# Side-chain swaps in a nanobody against a Parabacteroides YopX domain protein

The target is a YopX domain-containing protein from Parabacteroides, or possibly one domain of it. Its site combines aromatic and acidic side chains on strands with neighboring loops and a short helix.

Target sequence: MREIKFRGKSTTSGKWVHGMLTTLKDLGAEKQDMIIIKKEGVFNEGSASPFFMEWDYIHKDTVGQFTGLKDKSGKEIYEGDLIKAPSGRIYAVIFSTWKYEEKREFFKVIDIYEHTGWCISLDGVNPCELLDFEVCQGCVIGNVYDNPELLKGGEKNESNNY

Starting nanobody: QVQLVESGGGLVQVGGSLRLSCVVSGSIFSTKRVGWYRQAPGKRREMVADIFVSGIKDYAGSVKGRFTISRDNAKKTSYLQMNNVKPEDTGVYYCRLGPDDRYWGQGTQVTVSS

Predicted starting complex, target first:
Amino acid sequence: MREIKFRGKSTTSGKWVHGMLTTLKDLGAEKQDMIIIKKEGVFNEGSASPFFMEWDYIHKDTVGQFTGLKDKSGKEIYEGDLIKAPSGRIYAVIFSTWKYEEKREFFKVIDIYEHTGWCISLDGVNPCELLDFEVCQGCVIGNVYDNPELLKGGEKNESNNY
Amino acid sequence: QVQLVESGGGLVQVGGSLRLSCVVSGSIFSTKRVGWYRQAPGKRREMVADIFVSGIKDYAGSVKGRFTISRDNAKKTSYLQMNNVKPEDTGVYYCRLGPDDRYWGQGTQVTVSS
């Protein structure tokens, strides 16, 4: 079963936190996105036992979902991660919908396929192809929020190192 | 079982043209990118061109404007059109299926002569 979890950058510490994404509305405050990192306590143990919850407020624009996939080293791959393939090329992980055409010359028919899911991207915006097991043989080297220049200065500009 | 077979290599004069083909067996062709690579004697294998499933193309700087990559999913074939070839284009040309080093062809020799 695929685990559902998220990450976000803490508004307090500036560090990445991982867990369950939620929104908490404080009295007199606007809604704030937060990640619940850990819960502790035994709810069924009789009278109101202590309950502990570790959480952090996060920057909304840094929220990324766990893809359910891991890289070669076992590191979890999140939305917005940068993966360096064995070829040295760097891809961003995005969730996207895209179409491609398959022309069948013999029948003079154009098939149109639509895919929605986790994809890799050269520029962080346009999907190139699906994120699959073979792409996951690379390594996560950063993310689009902390390392935006890696896409601009990556292997595409060099075009030479394989 | 996936097999890649390159063809179309040979001798070509400087400034001439040559078209390479890579035929792929297996249903996974349409779901994976195709890449063309080349290796000159004593040199590292280098990327020449990629065509992604989406149709996005990417070229090495040394061939941009001269080479064109294409794919035909119905024929499970990728083409590399080499125009205005130079002596530096001499080498063994390989096709690759997918983003890693798992699926390669055996290569086809291209020799550019003056």

Numbering is sequential along each chain, not by an antibody scheme. All structures and binding outcomes here are computed predictions rather than measurements.

Initially, the nanobody's binding loops CDR1 and CDR2 meet the target's strands around Tyr91, Cys128 and Glu129, while CDR3 faces the target's helix at Glu134 and Val135. Each mutant is made from, and compared with, the best design so far.

## F52M

Is F52M a help, a hindrance, or neither for binding?

A hindrance, by prediction. Phe52 in CDR2 rests against target Tyr91, Leu122, Cys128 and Glu129. With methionine, the nanobody cannot be placed reliably, perhaps because a flexible chain replaces a broad ring poorly.

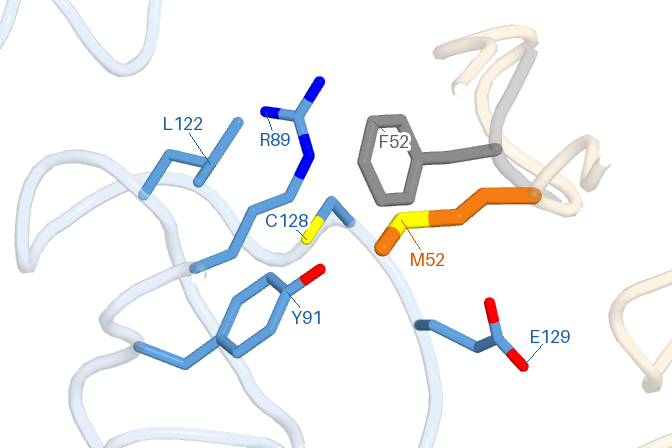
F52M, with the old side chain gray, the new one orange, and target residues including Tyr91, Leu122 and Cys128 blue. The close-ups each come from a single predicted structure, whose polar contacts are dashed; some don't hold up in repeat predictions, and the text doesn't count them.

## S54Y

Does S54Y make binding tighter, looser, or the same?

Looser, as modelled. Ser54 in CDR2 hydrogen-bonds to the backbone of target Cys128 through both its backbone and its hydroxyl. The mutant's binding position is uncertain; tyrosine may be too large for such a close approach.

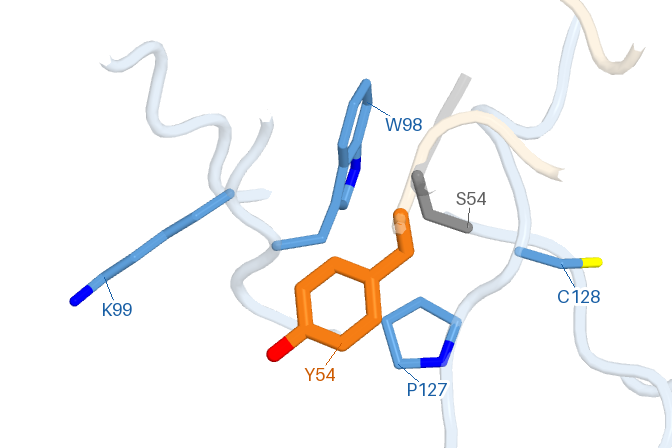
S54Y beside target Trp98, Pro127 and Cys128.

## R102F

In which direction does R102F push binding?

Downward, the prediction says. Arg102 in CDR3 forms a salt bridge with target Glu134, which uncharged phenylalanine cannot do. That loss may explain the result, though the mutant yields no dependable complex to inspect.

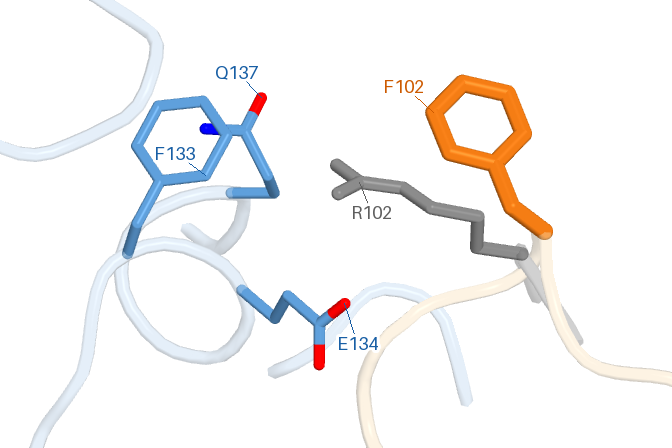
R102F laid onto the earlier design's pose, near target Phe133, Glu134 and Gln137.

## F52L

Does F52L help binding, hinder it, or do neither?

It is predicted to hinder it. Leucine keeps this CDR2 position hydrophobic, but the contacts around target Tyr91 and Leu122 give way to an uncertain placement. Together with methionine, this suggests that the ring's shape matters.

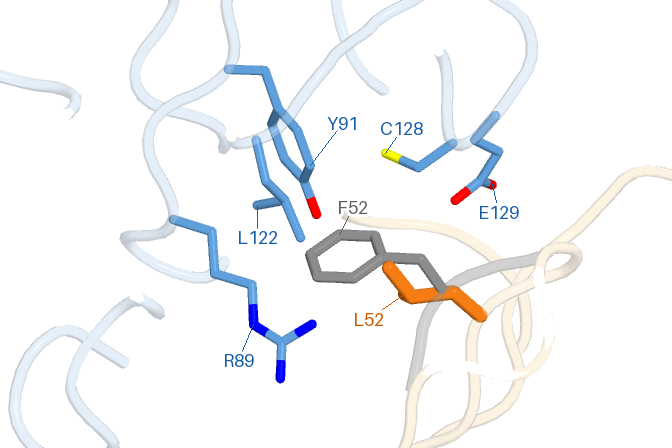
F52L among target Tyr91, Leu122, Cys128 and Glu129.

## I56P

What is the verdict on I56P: tighter, looser, or the same?

Looser, by computation. Ile56 in CDR2 leans on target Cys128, whereas the mutant has no trustworthy bound arrangement. Proline restricts the backbone and may distort the loop.

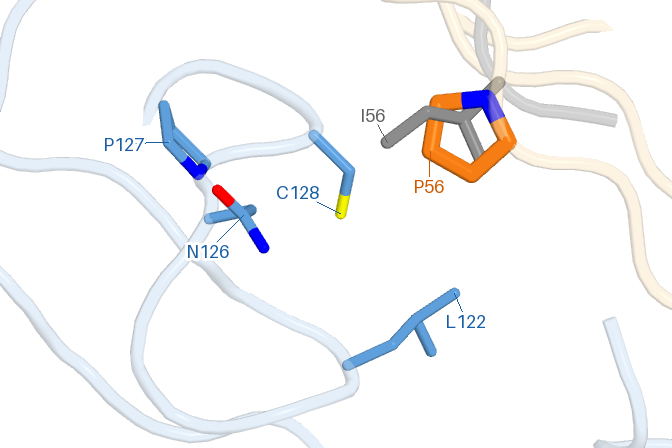
I56P near target Leu122, Asn126 and Cys128.

## P99A

Which way does P99A move binding?

Upward, as predicted. Pro99 in CDR3 lies against target Glu134 and Val135. Alanine gives up Val135, stays against Glu134 and adds a backbone hydrogen bond to it. Unlike proline, alanine has a backbone NH to donate, which plausibly suits this acidic spot. The swap is carried forward.

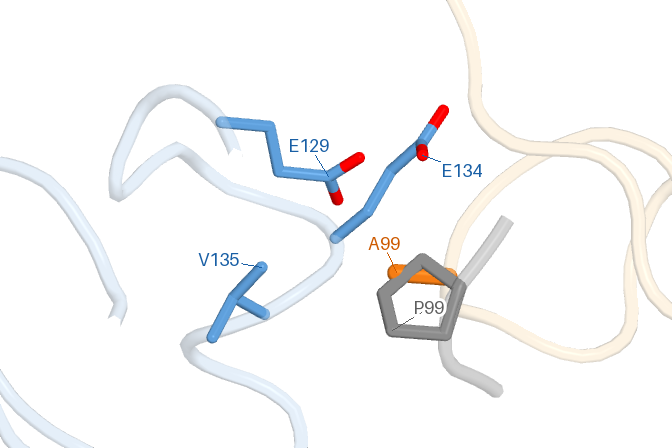
P99A beside target Glu129, Glu134 and Val135.

## S54D

Would S54D be a help, a hindrance, or neither?

A large predicted hindrance. The binder's Ser54 bonds to the backbone of target Cys128, but with aspartate no convincing complex emerges. Replacing a hydroxyl donor with a negative charge probably suits that backbone poorly.

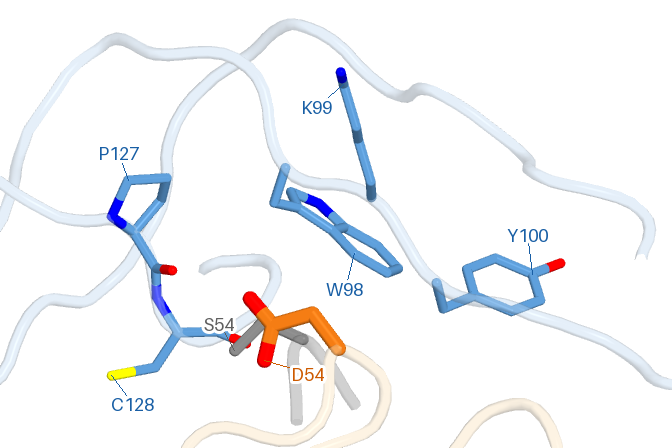
S54D laid onto the earlier design's pose, near target Trp98, Pro127 and Cys128.

## Y59L

Is binding tighter, looser, or unchanged with Y59L?

Far looser, in the model. Tyr59 in CDR2 only grazes target Arg89, and the leucine mutant cannot be positioned with confidence. So faint a contact does not explain so large a drop.

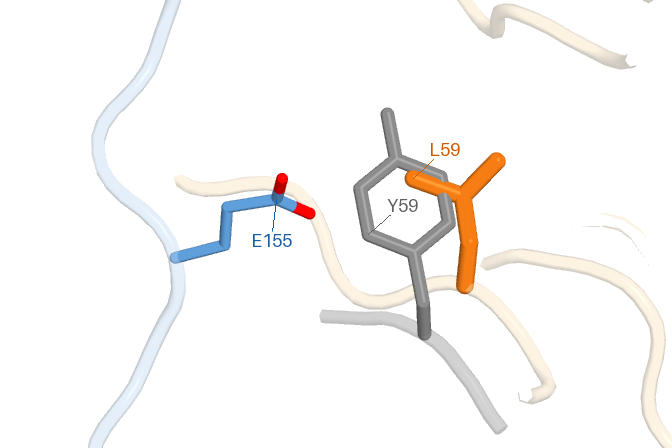
Y59L with target Glu155.

## G98P

In which direction does G98P send binding?

Downward, by prediction. Gly98 in CDR3 skims target Glu134, and proline skims both it and target Asp132. The nanobody shifts: its Arg33 gains a backbone hydrogen bond to target Glu129 and a salt bridge to Asp132, and its Met47 meets target Arg89. Its Ala99, however, stops resting against Glu134. A stiffer loop may cost more than the new contacts return.

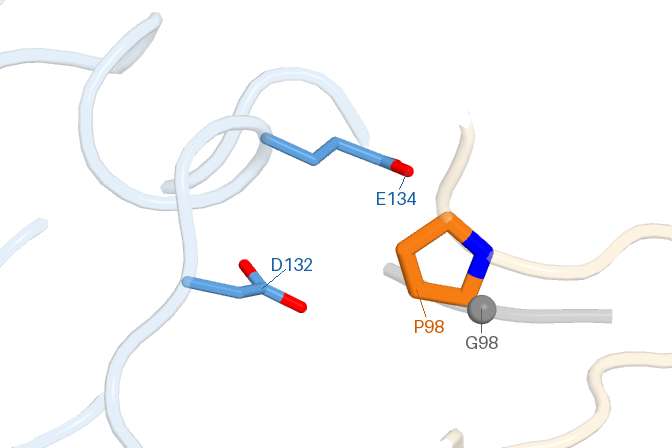
G98P near target Asp132 and Glu134.

## R33K

Is R33K helpful, harmful, or neutral for binding?

Very harmful, as computed. Arg33 in CDR1 hydrogen-bonds to target Tyr91 and lies along target Glu129 in a salt bridge. Lysine keeps the charge, yet leaves the binding arrangement unresolved. Positive charge alone appears insufficient here.

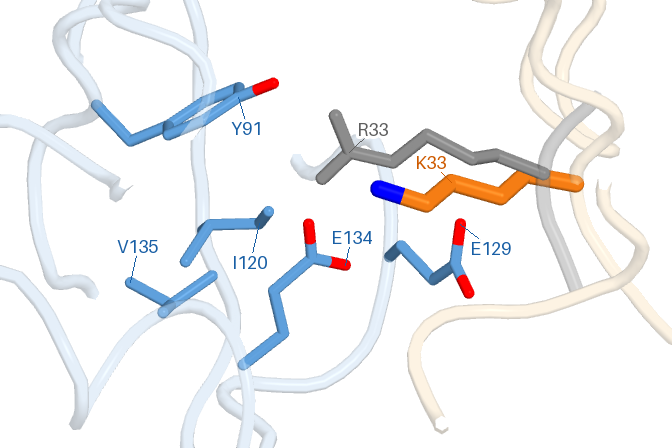
R33K among target Tyr91, Ile120 and Glu129.

## Y59N

Tighter, looser, or the same: what does Y59N give?

Much looser predicted binding. The binder's Tyr59 has only glancing contact with target Arg89, and asparagine gives no reliable placement. Since polar and hydrophobic replacements both fare badly, the ring may support the nanobody's own structure.

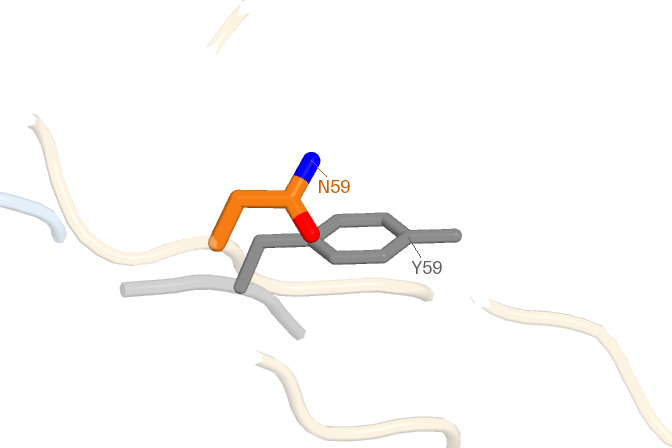
Y59N, with no target residue close enough to draw.

## R33L

Where does R33L push binding?

Upward, in the prediction. This CDR1 position loses its hydrogen bond to target Tyr91 and its salt bridge to target Glu129. Leucine instead nestles against both residues and target Cys128, and its backbone hydrogen-bonds to Glu129.

The nanobody shifts too. Its Ser30 reaches target Tyr100, its Thr31 meets target Leu130, and its Lys32 forms a salt bridge with Glu129. Meanwhile its Phe52 leaves target Tyr91 and Glu129, and its Val53 leaves target Tyr100. A compact hydrophobic side chain may let CDR1 settle against the strands in a way that long, charged ones do not. The swap joins P99A in the best design so far.

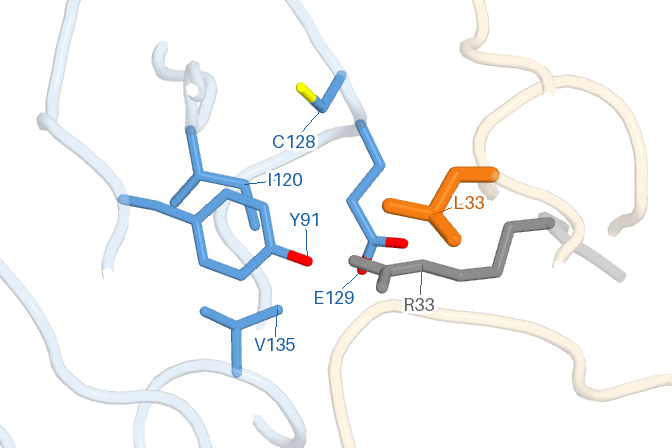
R33L among target Tyr91, Cys128 and Glu129.

## S30E

Is S30E a help, a hindrance, or neither?

Neither, really: predicted binding is about the same. Serine and glutamate at this CDR1 position both rest against target Tyr100, and the added charge finds no partner. Serine stays.

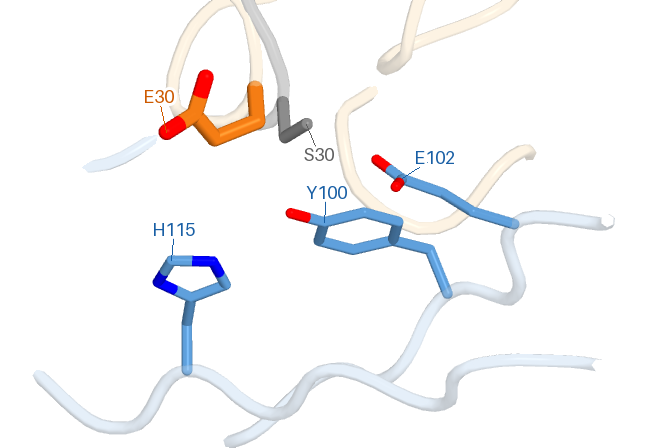
S30E near target Tyr100, Glu102 and His115.

## S54P

Does S54P tighten binding, loosen it, or leave it alone?

It loosens it greatly, as modelled. The binder's Ser54 now hydrogen-bonds to the backbone of target Pro127. Proline still touches that residue but loses the bond. Binder Thr31 moves from target Leu130 to Tyr100, binder Lys32 loses its bridge to target Glu129, and binder Leu33 leaves target Cys128. As with tyrosine and aspartate, losing a small hydrogen-bond donor seems costly.

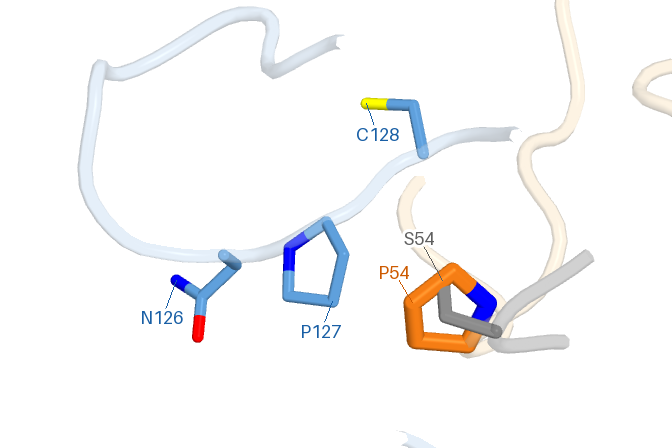
S54P beside target Asn126, Pro127 and Cys128.

## V53Y

Which way does binding go with V53Y?

Sharply downward, by computation. Val53 in CDR2 fits among target Trp98, Pro127, Cys128 and Glu129, pairing backbone to backbone with Cys128. Tyrosine is probably too bulky for that space, and the mutant has no credible bound position.

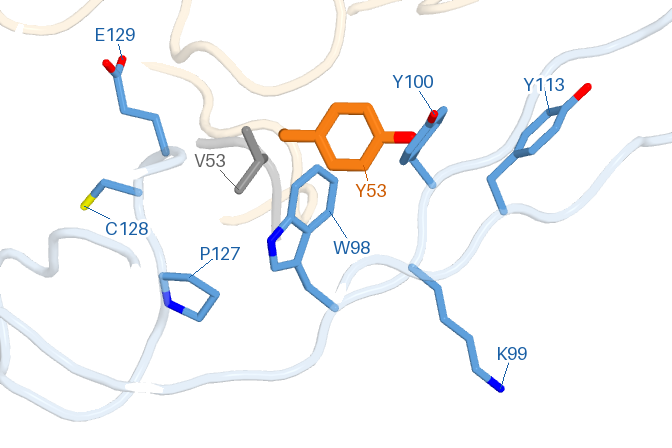
V53Y laid onto the earlier design's pose, among target Trp98, Pro127, Cys128 and Glu129.

## D100S

What is the verdict on D100S: help, hindrance, or neither?

A predicted help. Asp100 in CDR3 sits against target Pro86 and Glu134, putting negative charges side by side. Serine keeps only the Pro86 contact. Relief of that repulsion likely outweighs the loss of the salt bridge between binder Lys32 and target Glu129. The swap is kept.

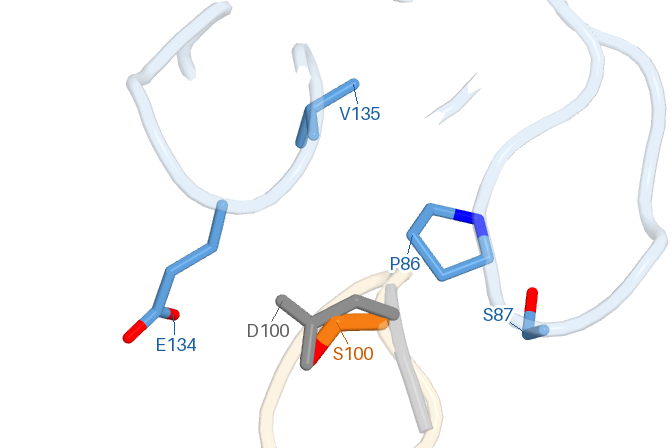
D100S near target Pro86, Ser87 and Glu134.

## A99L

Is binding tighter, looser, or the same after A99L?

Far looser, the model predicts. Ala99 in CDR3 now touches target Tyr91, and its backbone hydrogen-bonds to target Ser87 and Glu129. Leucine keeps Tyr91 but trades those bonds for a backbone bond to target Glu134. The nanobody shifts, bringing its Phe52 to Tyr91 and its Ser54 to target Cys128. Its Ser30 leaves target Tyr100, however, and its Thr31 loses both contact and backbone pairing with target Leu130. The extra bulk may lever CDR1 away, and alanine stays.

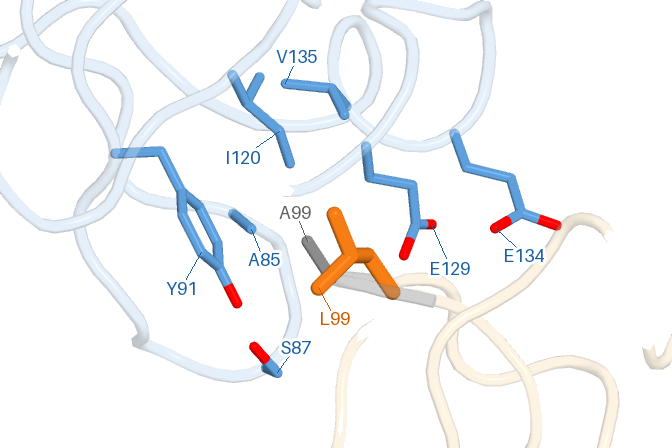
A99L among target Ser87, Tyr91, Glu129 and Glu134.

## P99A+R33L+D100S

Which design comes out best overall?

The one carrying P99A+R33L+D100S. It is predicted to bind far better than the starting nanobody, with moderate confidence in its modelled interface.

Final sequence: QVQLVESGGGLVQVGGSLRLSCVVSGSIFSTKLVGWYRQAPGKRREMVADIFVSGIKDYAGSVKGRFTISRDNAKKTSYLQMNNVKPEDTGVYYCRLGASDRYWGQGTQVTVSS

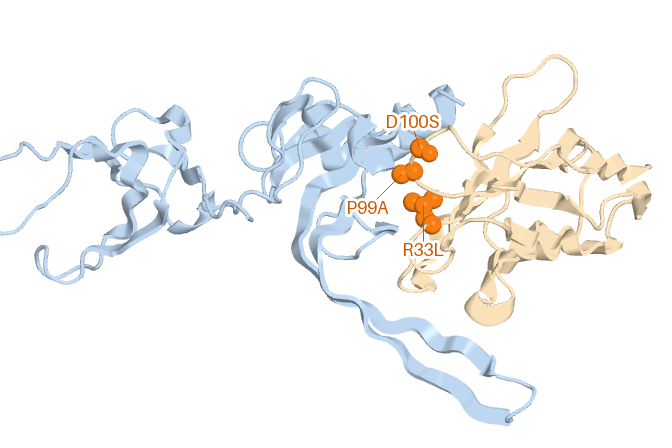
The whole final complex, with the target pale blue, the binder pale orange, and the side chains changed by P99A+R33L+D100S as orange spheres.

So what does this target want from a binder?

The predictions favor a close fit, secured by backbone hydrogen bonds, along target Pro127 to Leu130. Binder Thr31 pairs with target Leu130, binder Val53 pairs with target Cys128, and binder Ser54 offers its hydroxyl to target Pro127. Around this stretch, the favored binder side chains are hydrophobic leucine at 33, an aromatic ring at 52, compact valine at 53 and small, polar serine at 54.

In CDR3, they favor alanine at 99, whose backbone bonds to target Ser87 and Glu129, and a small neutral residue at 100 beside target Pro86. Complementary charges complete the modelled interface: binder Lys32 with target Asp132 and Glu134, and binder Asp50 and Asp58 with target Arg89.

On the binder, the predictions argue against bulk at 53, 54 or 99, negative charge at 54 or 100, lysine at 33, and proline at 54, 56, 98 or 99. They also favor arginine over phenylalanine at 102, tested only in the starting design, and keeping Tyr59 despite how little it touches the target.